# Binder notebook: a 66-residue minibinder against an acyl carrier protein

The target is an acyl carrier protein from unclassified Streptomyces; the sequence shown may be one domain of it.

Target sequence: MSGEPDQYVPKMCEIWGAVLDSPVGPDDDFFTLGGDSLVAVEIEIQVEQRLGLEVDFADFFAAPTPRQLTVTAHARSGGGSQAGAGPGQP

Starting binder sequence: MSIKFSLKEKKKILEFMKKNGISDIDEENYEENAKYFYELAKELGGESGEKALKLFELLIEMKRAR

The two are predicted to dock like this:
């Protein structure tokens, strides 16, 4: 039952919650939560440092929830393979 | 093209924003924030500085899209 993105989602929520000083759920929208430019920068730094996942600023537009951002960032860190034959299955 | 910053660059951007009280960009503080991002670009220099100016444009687009 553990997928690689799923294990990061709780941690992503924790990072967002710490930066926003408010409880954050996996499907809460960054912009609805009151996220701003400073919050976005801080989250990106924390995600890269703590989770090792690469996040771009544009990702918040396309993937504005912790679940969505986790999936996007995890796919980018895994090389972005569409076939799914890549990094997870040697 | 996506704008990619190194971790070091992101940390410098964060410190600059906190130092200058930059937390949000909207119509009321647009000109003030443009001045701050111009100064940031001068501090970073080179490609890093150019990327910082593109970041400002992206952040404005984020606000307009909402």

No binding was measured for any design here; the structures and the outcomes alike are computed by a structure prediction model.

## Helix 1 and helix 3

Candidate 1 combined two replacements in the starting design, which was the first running best: K10R in the binder's helix 1 and L55G in its helix 3. The K10R, L55G form of the binder was predicted to grip the target far less tightly, so neither replacement was kept. Before the change, the binder's Lys10 formed salt bridges with the target's Glu44 and Glu48, lay against Ile45 and hydrogen-bonded to the backbone of Val55. Leu55 packed against the target's Phe57. Afterwards, the model gave no reliable placement for either new residue. Glycine has no side chain to offer Phe57, which may have contributed, but the pair cannot be separated.

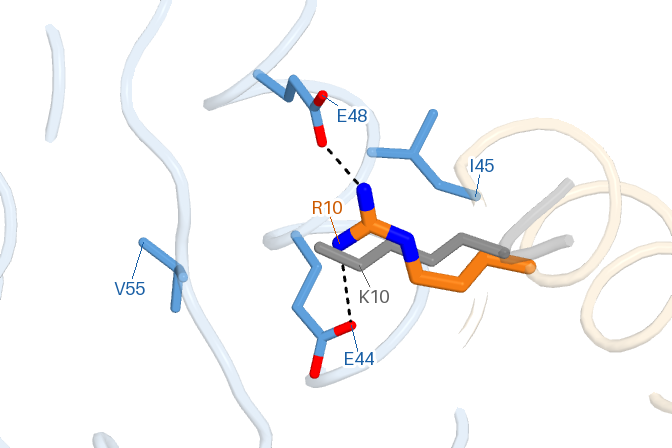
Close-up of K10R, with the old side chain in gray, the new one in orange and the target's Glu44, Ile45, Glu48 and Val55 in blue. Dashes in these pictures mark polar contacts in a single prediction; the text goes by what most predictions agree on, which may be fewer bonds.

Candidate 2 went back to the starting design and paired M17I in helix 1 with L59W in helix 3. What M17I and L59W together did to predicted binding was leave it about as it was, and the running best stayed in place. The binder's Met17 had packed on the target's Ser37 and Leu38; Ile17 kept only Leu38. Leu59 had hardly reached Ser37, whereas Trp59 spread over Phe30, Phe31, Asp36, Ser37, Ala40, Phe57 and Phe61. Elsewhere, Leu7 lost Gln49 and Leu14 lost Leu38. The large aromatic side chain gained many contacts, and those losses may have offset them.

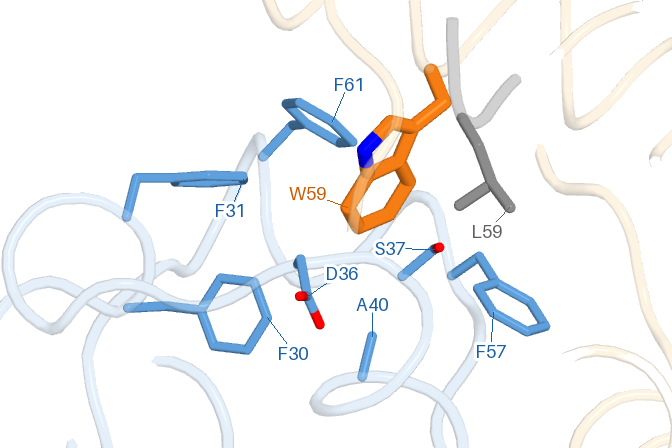
Close-up of L59W, with the target's Phe30, Phe31, Asp36, Ser37, Ala40, Phe57 and Phe61.

Candidate 3 made a single replacement at the same helix 3 position, L59M. For this binder, L59M was predicted to help binding, a plain improvement, and it was carried forward as the new running best. The binder's Met59 packed on the target's Ser37 and Phe57, where Leu59 had made little contact. Nearby, Glu61 now touched Phe61 and Met62 reached Phe30, while Arg66 gave up its salt bridge with Asp29. A likely reason is that methionine's long, flexible, nonpolar side chain suits the space beside Phe57.

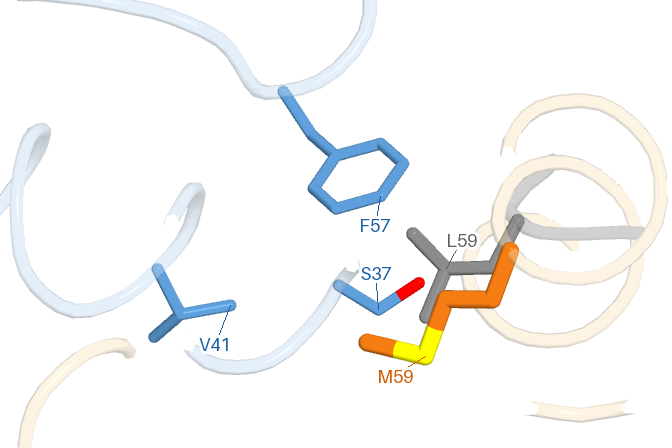
Close-up of L59M, with the target's Ser37, Val41 and Phe57.

Candidate 4 paired I22V, in the loop after helix 1, with M59L, which returned position 59 to its starting residue. In comparison to the running best, the binder carrying I22V and M59L showed a large predicted loss of affinity for the target, and both were dropped. The binder's residue 22 hardly met the target's Leu38 either before or after. Leu59 still packed on Ser37 and Phe57, as Met59 had. The visible losses were at neighbors: Glu61 left Phe61, and Met62 left Phe30 and Asp36. These modest shifts do not fully explain so large a drop, and the two replacements were not tested apart.

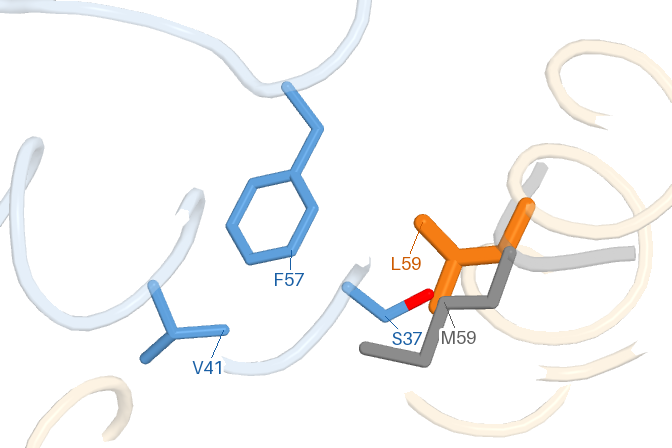
Close-up of M59L, with the target's Ser37, Val41 and Phe57.

Candidate 5 joined L7N in helix 1 to M62W in helix 3. Once L7N and M62W were introduced, the binder became a much weaker one by prediction, and the running best was unchanged. The binder's Leu7 had packed on the target's Ile45, Glu48 and Gln49. Met62 had sat among Phe30, Phe31, Asp36, Ser37, Ala40, Phe57, Phe60 and Phe61, a largely aromatic pocket. Neither new residue could be placed dependably. Asparagine is shorter and more polar than leucine, so it probably suited Ile45 less well, but the share of each replacement is unknown.

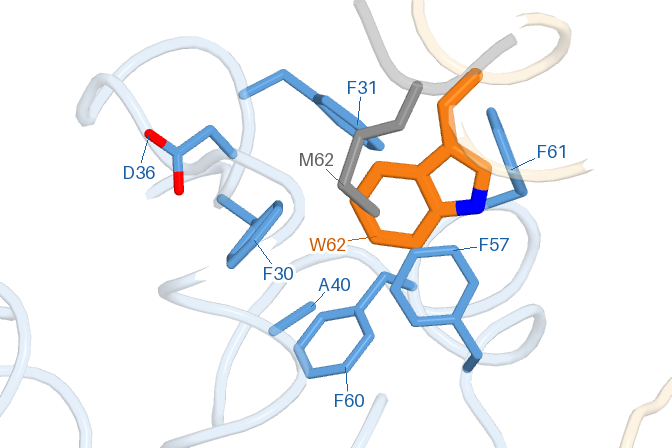
Close-up of M62W, with the target's Phe30, Phe31, Asp36, Ala40, Phe57, Phe60 and Phe61.

## The acidic patch, position 58 and the loop at 23

Candidate 6 combined K10Y in helix 1 with A65V near the end of helix 3. Against the target, the K10Y, A65V variant was predicted to perform worse than the running best, and it was set aside. The binder's Tyr10 kept a hydrogen bond to the target's Glu44 and packed on Glu44 and Ile45, but the salt bridges with Glu44 and Glu48 and the bond to the backbone of Val55 were gone. Val65 held Phe31 and added Phe61. The loss of a positive charge facing two acidic residues is a plausible cause, though A65V came along with it.

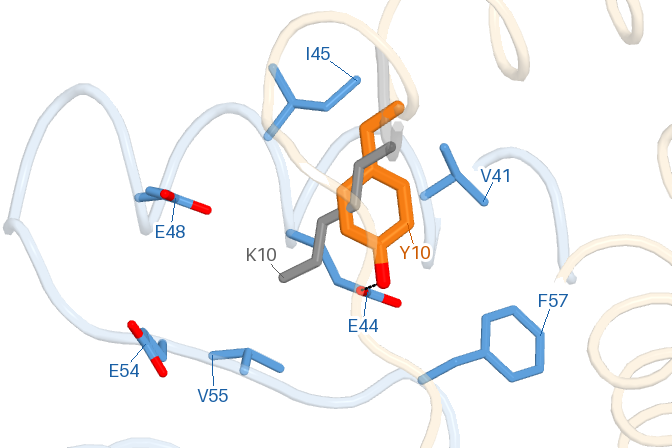
Close-up of K10Y, with the target's Val41, Glu44, Ile45, Glu48, Glu54, Val55 and Phe57.

Candidate 7 made one replacement in helix 3, L58I. The L58I form of the binder was predicted to grip the target less tightly, and Leu58 was retained. The binder's Leu58 packed on the target's Phe57 and Phe61, and Ile58 packed on the same two residues. The only other recorded change was that Met62 lost its contact with Asp36. Leucine and isoleucine are equally greasy and differ only in where they branch, so shape may matter here; the contacts alone do not account for the result.

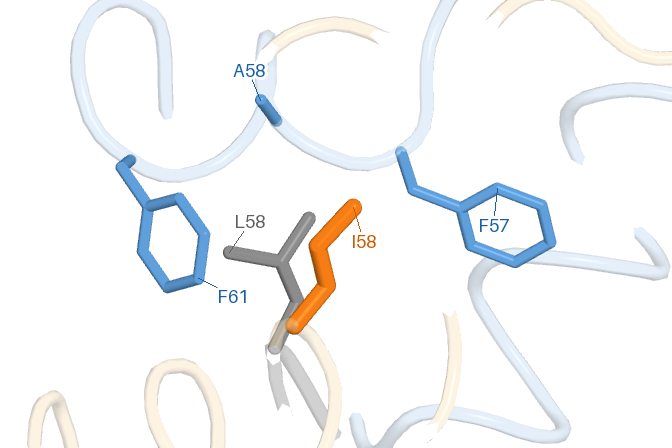
Close-up of L58I, with the target's Phe57, Ala58 and Phe61.

Candidate 8 placed S23R in the loop that follows helix 1. What S23R did to predicted binding was leave it about as it was, so it was not carried forward at this point. The binder's Ser23 had packed on the target's Leu38 and shared backbone-to-backbone hydrogen bonds with Ser37 and Leu38. Arg23 preserved all of that and added packing and a salt bridge with Asp36. The new pairing of opposite charges makes sense, yet it brought no predicted gain; a salt bridge at an exposed surface often adds little.

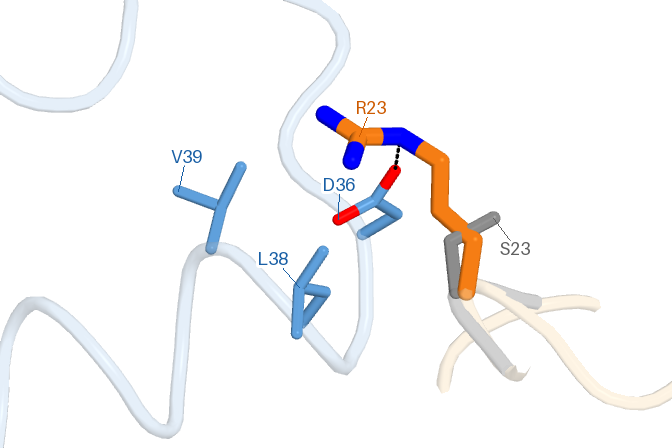
Close-up of S23R, with the target's Asp36, Leu38 and Val39.

## Helix 1 and helix 3, revisited

Candidate 9 paired L7Q in helix 1 with E61F in helix 3. For this binder, L7Q and E61F together were predicted to hinder binding, and neither was kept. The binder's Gln7 still packed on the target's Ile45 and Glu48 and gained a hydrogen bond to the backbone of Ile45, but it no longer touched Gln49. Phe61 packed on the target's own Phe61, just as the binder's Glu61 had. Swapping a greasy side chain for a polar one beside Ile45 may have cost more than the hydrogen bond returned, though E61F could also have played a part.

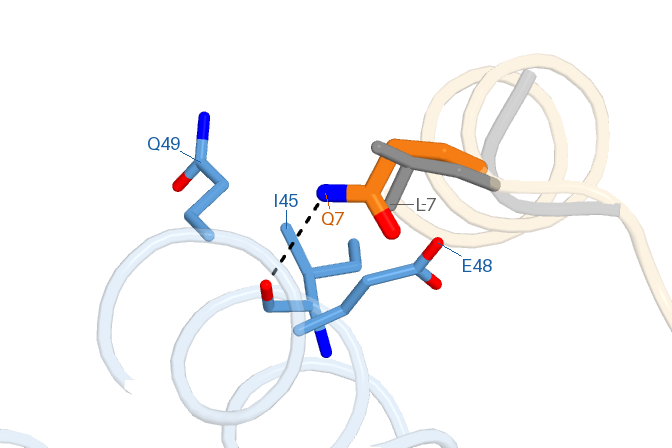
Close-up of L7Q, with the target's Ile45, Glu48 and Gln49.

Candidate 10 combined K10N in helix 1 with M62W in helix 3. In comparison to the running best, the binder carrying K10N and M62W showed a large predicted loss of affinity for the target, and the running best stood. The binder's Asn10 hydrogen-bonded to the target's Glu44 and packed on Ile45, but both salt bridges and the bond to the backbone of Val55 disappeared. Trp62 touched all the residues Met62 had touched, while Ala65 lost Phe31. Asparagine is shorter than lysine and uncharged, which probably hurt beside Glu44 and Glu48; the effect of Trp62 cannot be isolated.

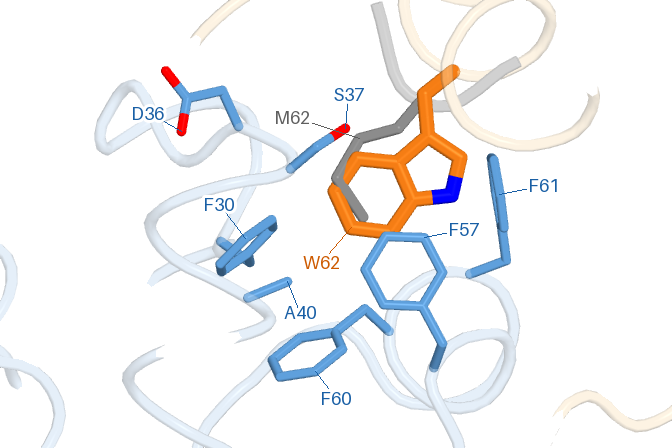
Close-up of M62W, with the target's Phe30, Asp36, Ser37, Ala40, Phe57, Phe60 and Phe61.

Candidate 11 tested K63R in helix 3. Once K63R was introduced, the binder became neither a tighter nor a weaker one by prediction, and Lys63 stayed. Neither the binder's Lys63 nor its Arg63 made a lasting contact with the target. The replacement also kept the positive charge, so a flat result is what one would expect from a position away from the interface.

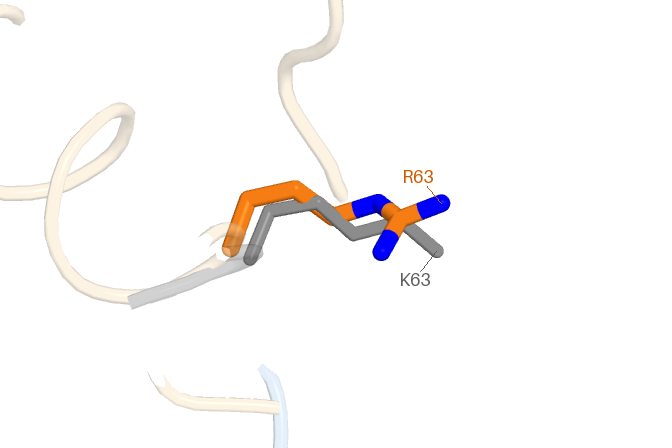
Close-up of K63R, where no target residue is close enough to be drawn.

Candidate 12 joined L7Y in helix 1 to R66Y in the loop at the binder's C-terminal end. Against the target, the L7Y, R66Y variant was predicted to perform far worse than the running best, and both were rejected. The binder's Tyr7 packed on the target's Ile45 and Gln49 and hydrogen-bonded to Gln49, but lost Glu48. Tyr66 stayed on Phe31, while the hydrogen bond that Arg66 had made to the backbone of Gly35 vanished. Met62 also lost Ser37, and Ala65 lost Phe31. The missing Gly35 bond may be part of the reason, but this pair alone does not show which replacement did the harm.

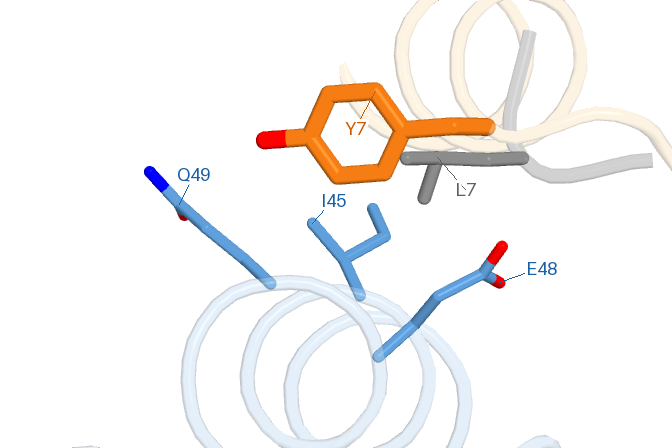
Close-up of L7Y, with the target's Ile45, Glu48 and Gln49.

Candidate 13 returned to helix 3 with M59R. The M59R form of the binder was predicted to grip the target far less tightly, so Met59 remained. The binder's Arg59 hydrogen-bonded to the target's Ser37 and still packed on Phe57. Around it, however, Leu58 lost Phe57, Glu61 lost Phe61 and Met62 lost Phe30. With a single replacement, the drop belongs to M59R itself. Putting a charged side chain among greasy neighbors probably upset the packing against the target's phenylalanines.

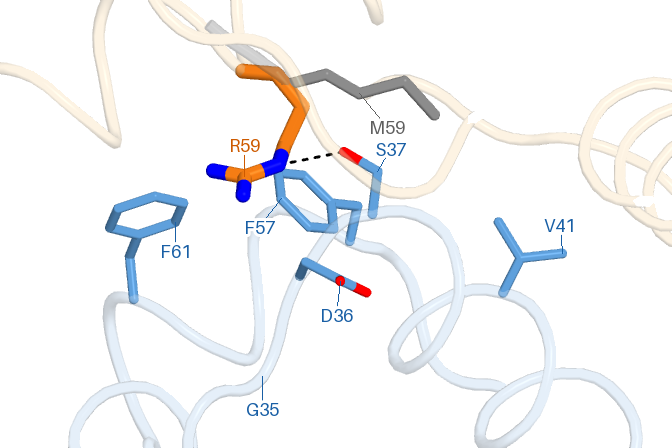
Close-up of M59R, with the target's Gly35, Asp36, Ser37, Val41, Phe57 and Phe61.

Candidate 14 changed the neighboring helix 3 position, L58F. What L58F did to predicted binding was weaken it, and Leu58 was kept again. The binder's Leu58 had packed on both Phe57 and Phe61 of the target; Phe58 held only Phe57. The aromatic ring is bulkier than leucine and may have fitted poorly in this space, which would agree with the lost contact.

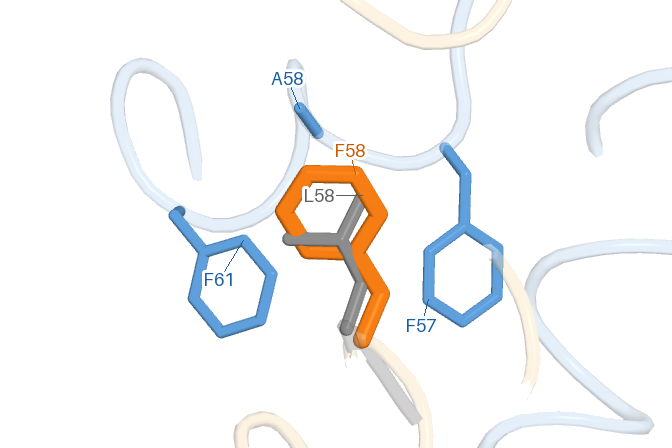
Close-up of L58F, with the target's Phe57, Ala58 and Phe61.

## The N-terminal loop and the middle of helix 1

Candidate 15 made the replacement K4L in the loop before helix 1. For this binder, K4L was predicted to help binding, a plain gain, and it joined L59M in the new running best. The binder's Lys4 had formed a salt bridge with the target's Glu54 but also lay near the like-charged Arg76. Leu4 gave up the salt bridge and packed on Glu54 and Asp56, while the backbone of the binder's Ile3 gained a hydrogen bond to Asp56. Removing the repulsion from Arg76 may have helped offset the lost charge pair.

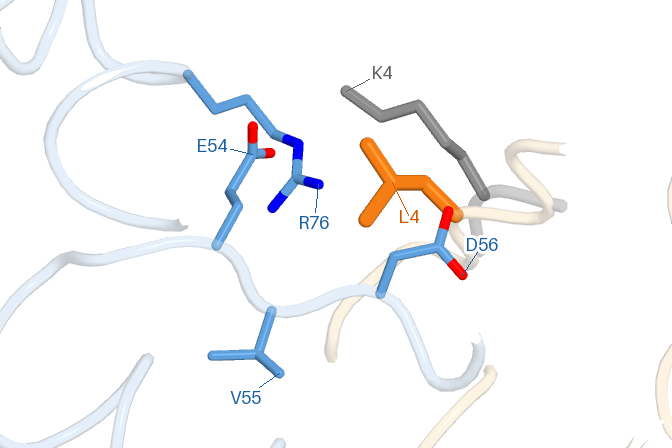
Close-up of K4L, with the target's Glu54, Val55, Asp56 and Arg76.

Candidate 16 combined L14K in helix 1 with S23R in the following loop. In comparison to the running best, the binder carrying L14K and S23R showed a plain predicted gain in affinity for the target, and both were carried forward. The binder's Leu14 had packed on the target's Leu38, Val41, Glu42 and Ile45. Lys14 kept Ile45 and formed a salt bridge with Glu42, taking over from Lys18, which moved onto Leu38. Arg23 again paired with Asp36. Opposite charges at Glu42 are a likely benefit. S23R alone had been neutral in an earlier background, which points toward L14K without proving its share.

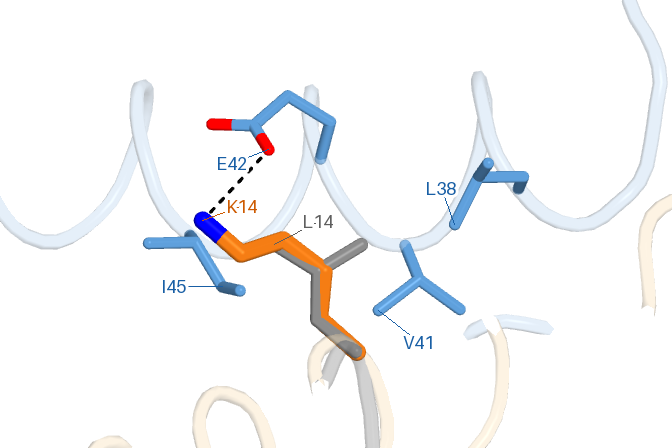
Close-up of L14K, with the target's Leu38, Val41, Glu42 and Ile45.

Candidate 17 tested L7Y by itself in helix 1. Once L7Y was introduced, the binder became neither a tighter nor a weaker one by prediction, and Leu7 stayed. The binder's Tyr7 packed on the target's Ile45, Glu48 and Gln49, exactly the residues Leu7 had covered. Tyrosine's aromatic ring probably supplied enough nonpolar surface to stand in for leucine. This also casts suspicion on R66Y in the earlier pair, although the background had changed since then.

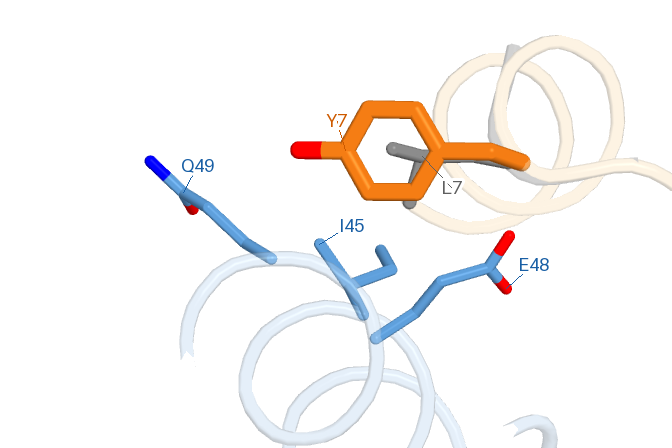
Close-up of L7Y, with the target's Ile45, Glu48 and Gln49.

Candidate 18 put K14P in the middle of helix 1. Against the target, the K14P variant was predicted to perform worse than the running best, and Lys14 was retained. The binder's Pro14 packed on the target's Val41 and Ile45 but lost the salt bridge with Glu42, which Lys18 picked up instead. At the N-terminal end, Ser2 and Ile3 lost their hydrogen bonds to Asp56, and Leu4 lost Glu54. Proline fits poorly inside a helix, so a disturbed helix 1 is a reasonable inference.

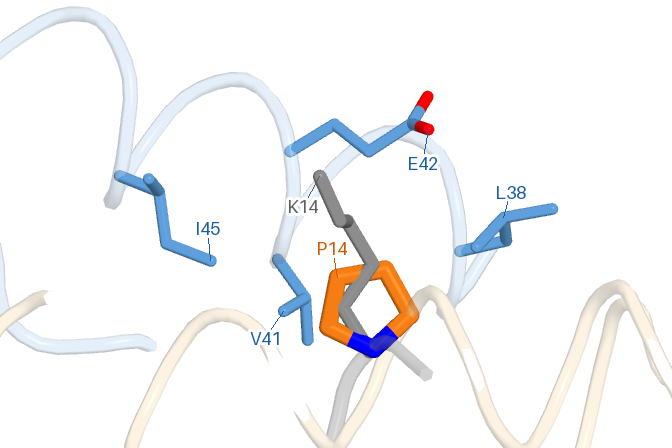
Close-up of K14P, with the target's Leu38, Val41, Glu42 and Ile45.

## The overall best design

The best design overall was the one from candidate 16, carrying K4L, L14K, S23R and L59M. It was predicted to bind far better than the starting design.

Final binder sequence: MSILFSLKEKKKIKEFMKKNGIRDIDEENYEENAKYFYELAKELGGESGEKALKLFELMIEMKRAR

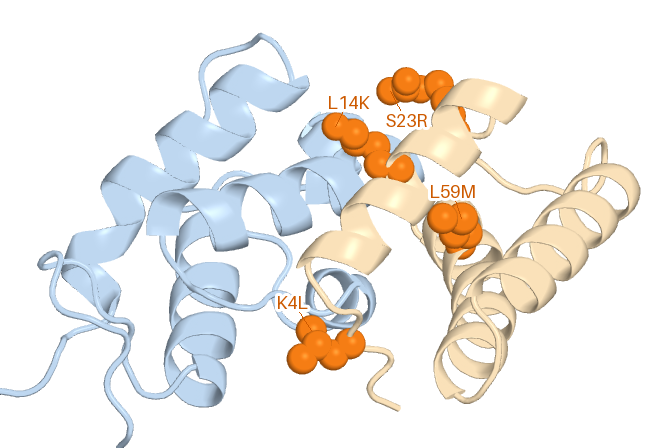
The whole final complex, with the target in pale blue, the binder in pale orange and the side chains that differ from the start as orange spheres.

## What this target wants from a binder

The predictions favor a binder whose helix 1 meets the target's acidic patch with positive charge. Lysine at position 10 faces Glu44 and Glu48, and every replacement tried there, arginine included, came with a predicted loss, though always alongside a second change. Lysine at position 14 pairs with Glu42 and was part of a favorable pair; proline there is best avoided. Position 7 favors a side chain with nonpolar surface against Ile45: leucine and tyrosine were predicted to be equivalent, while the pairs containing asparagine or glutamine did worse.

Helix 3 should offer well-shaped greasy side chains to the target's phenylalanines. At position 58, leucine was favored over both isoleucine and phenylalanine. At position 59, methionine was favored over leucine in a direct test, and arginine was strongly disfavored. Methionine at position 62 is the safer choice in its aromatic pocket, since both pairs containing tryptophan fell sharply, though neither isolates its effect.

In the loops, leucine at position 4 was favored over lysine near Glu54, Asp56 and Arg76, so more charge is not always better. Arginine at position 23 can pair with Asp36, but on its own it brought no predicted gain. Arginine at position 66 seems worth keeping for its bond to the backbone of Gly35, with the caution that its only replacement was tested in a pair. Position 63 makes no lasting contact, and exchanging one positive residue for another there changed nothing.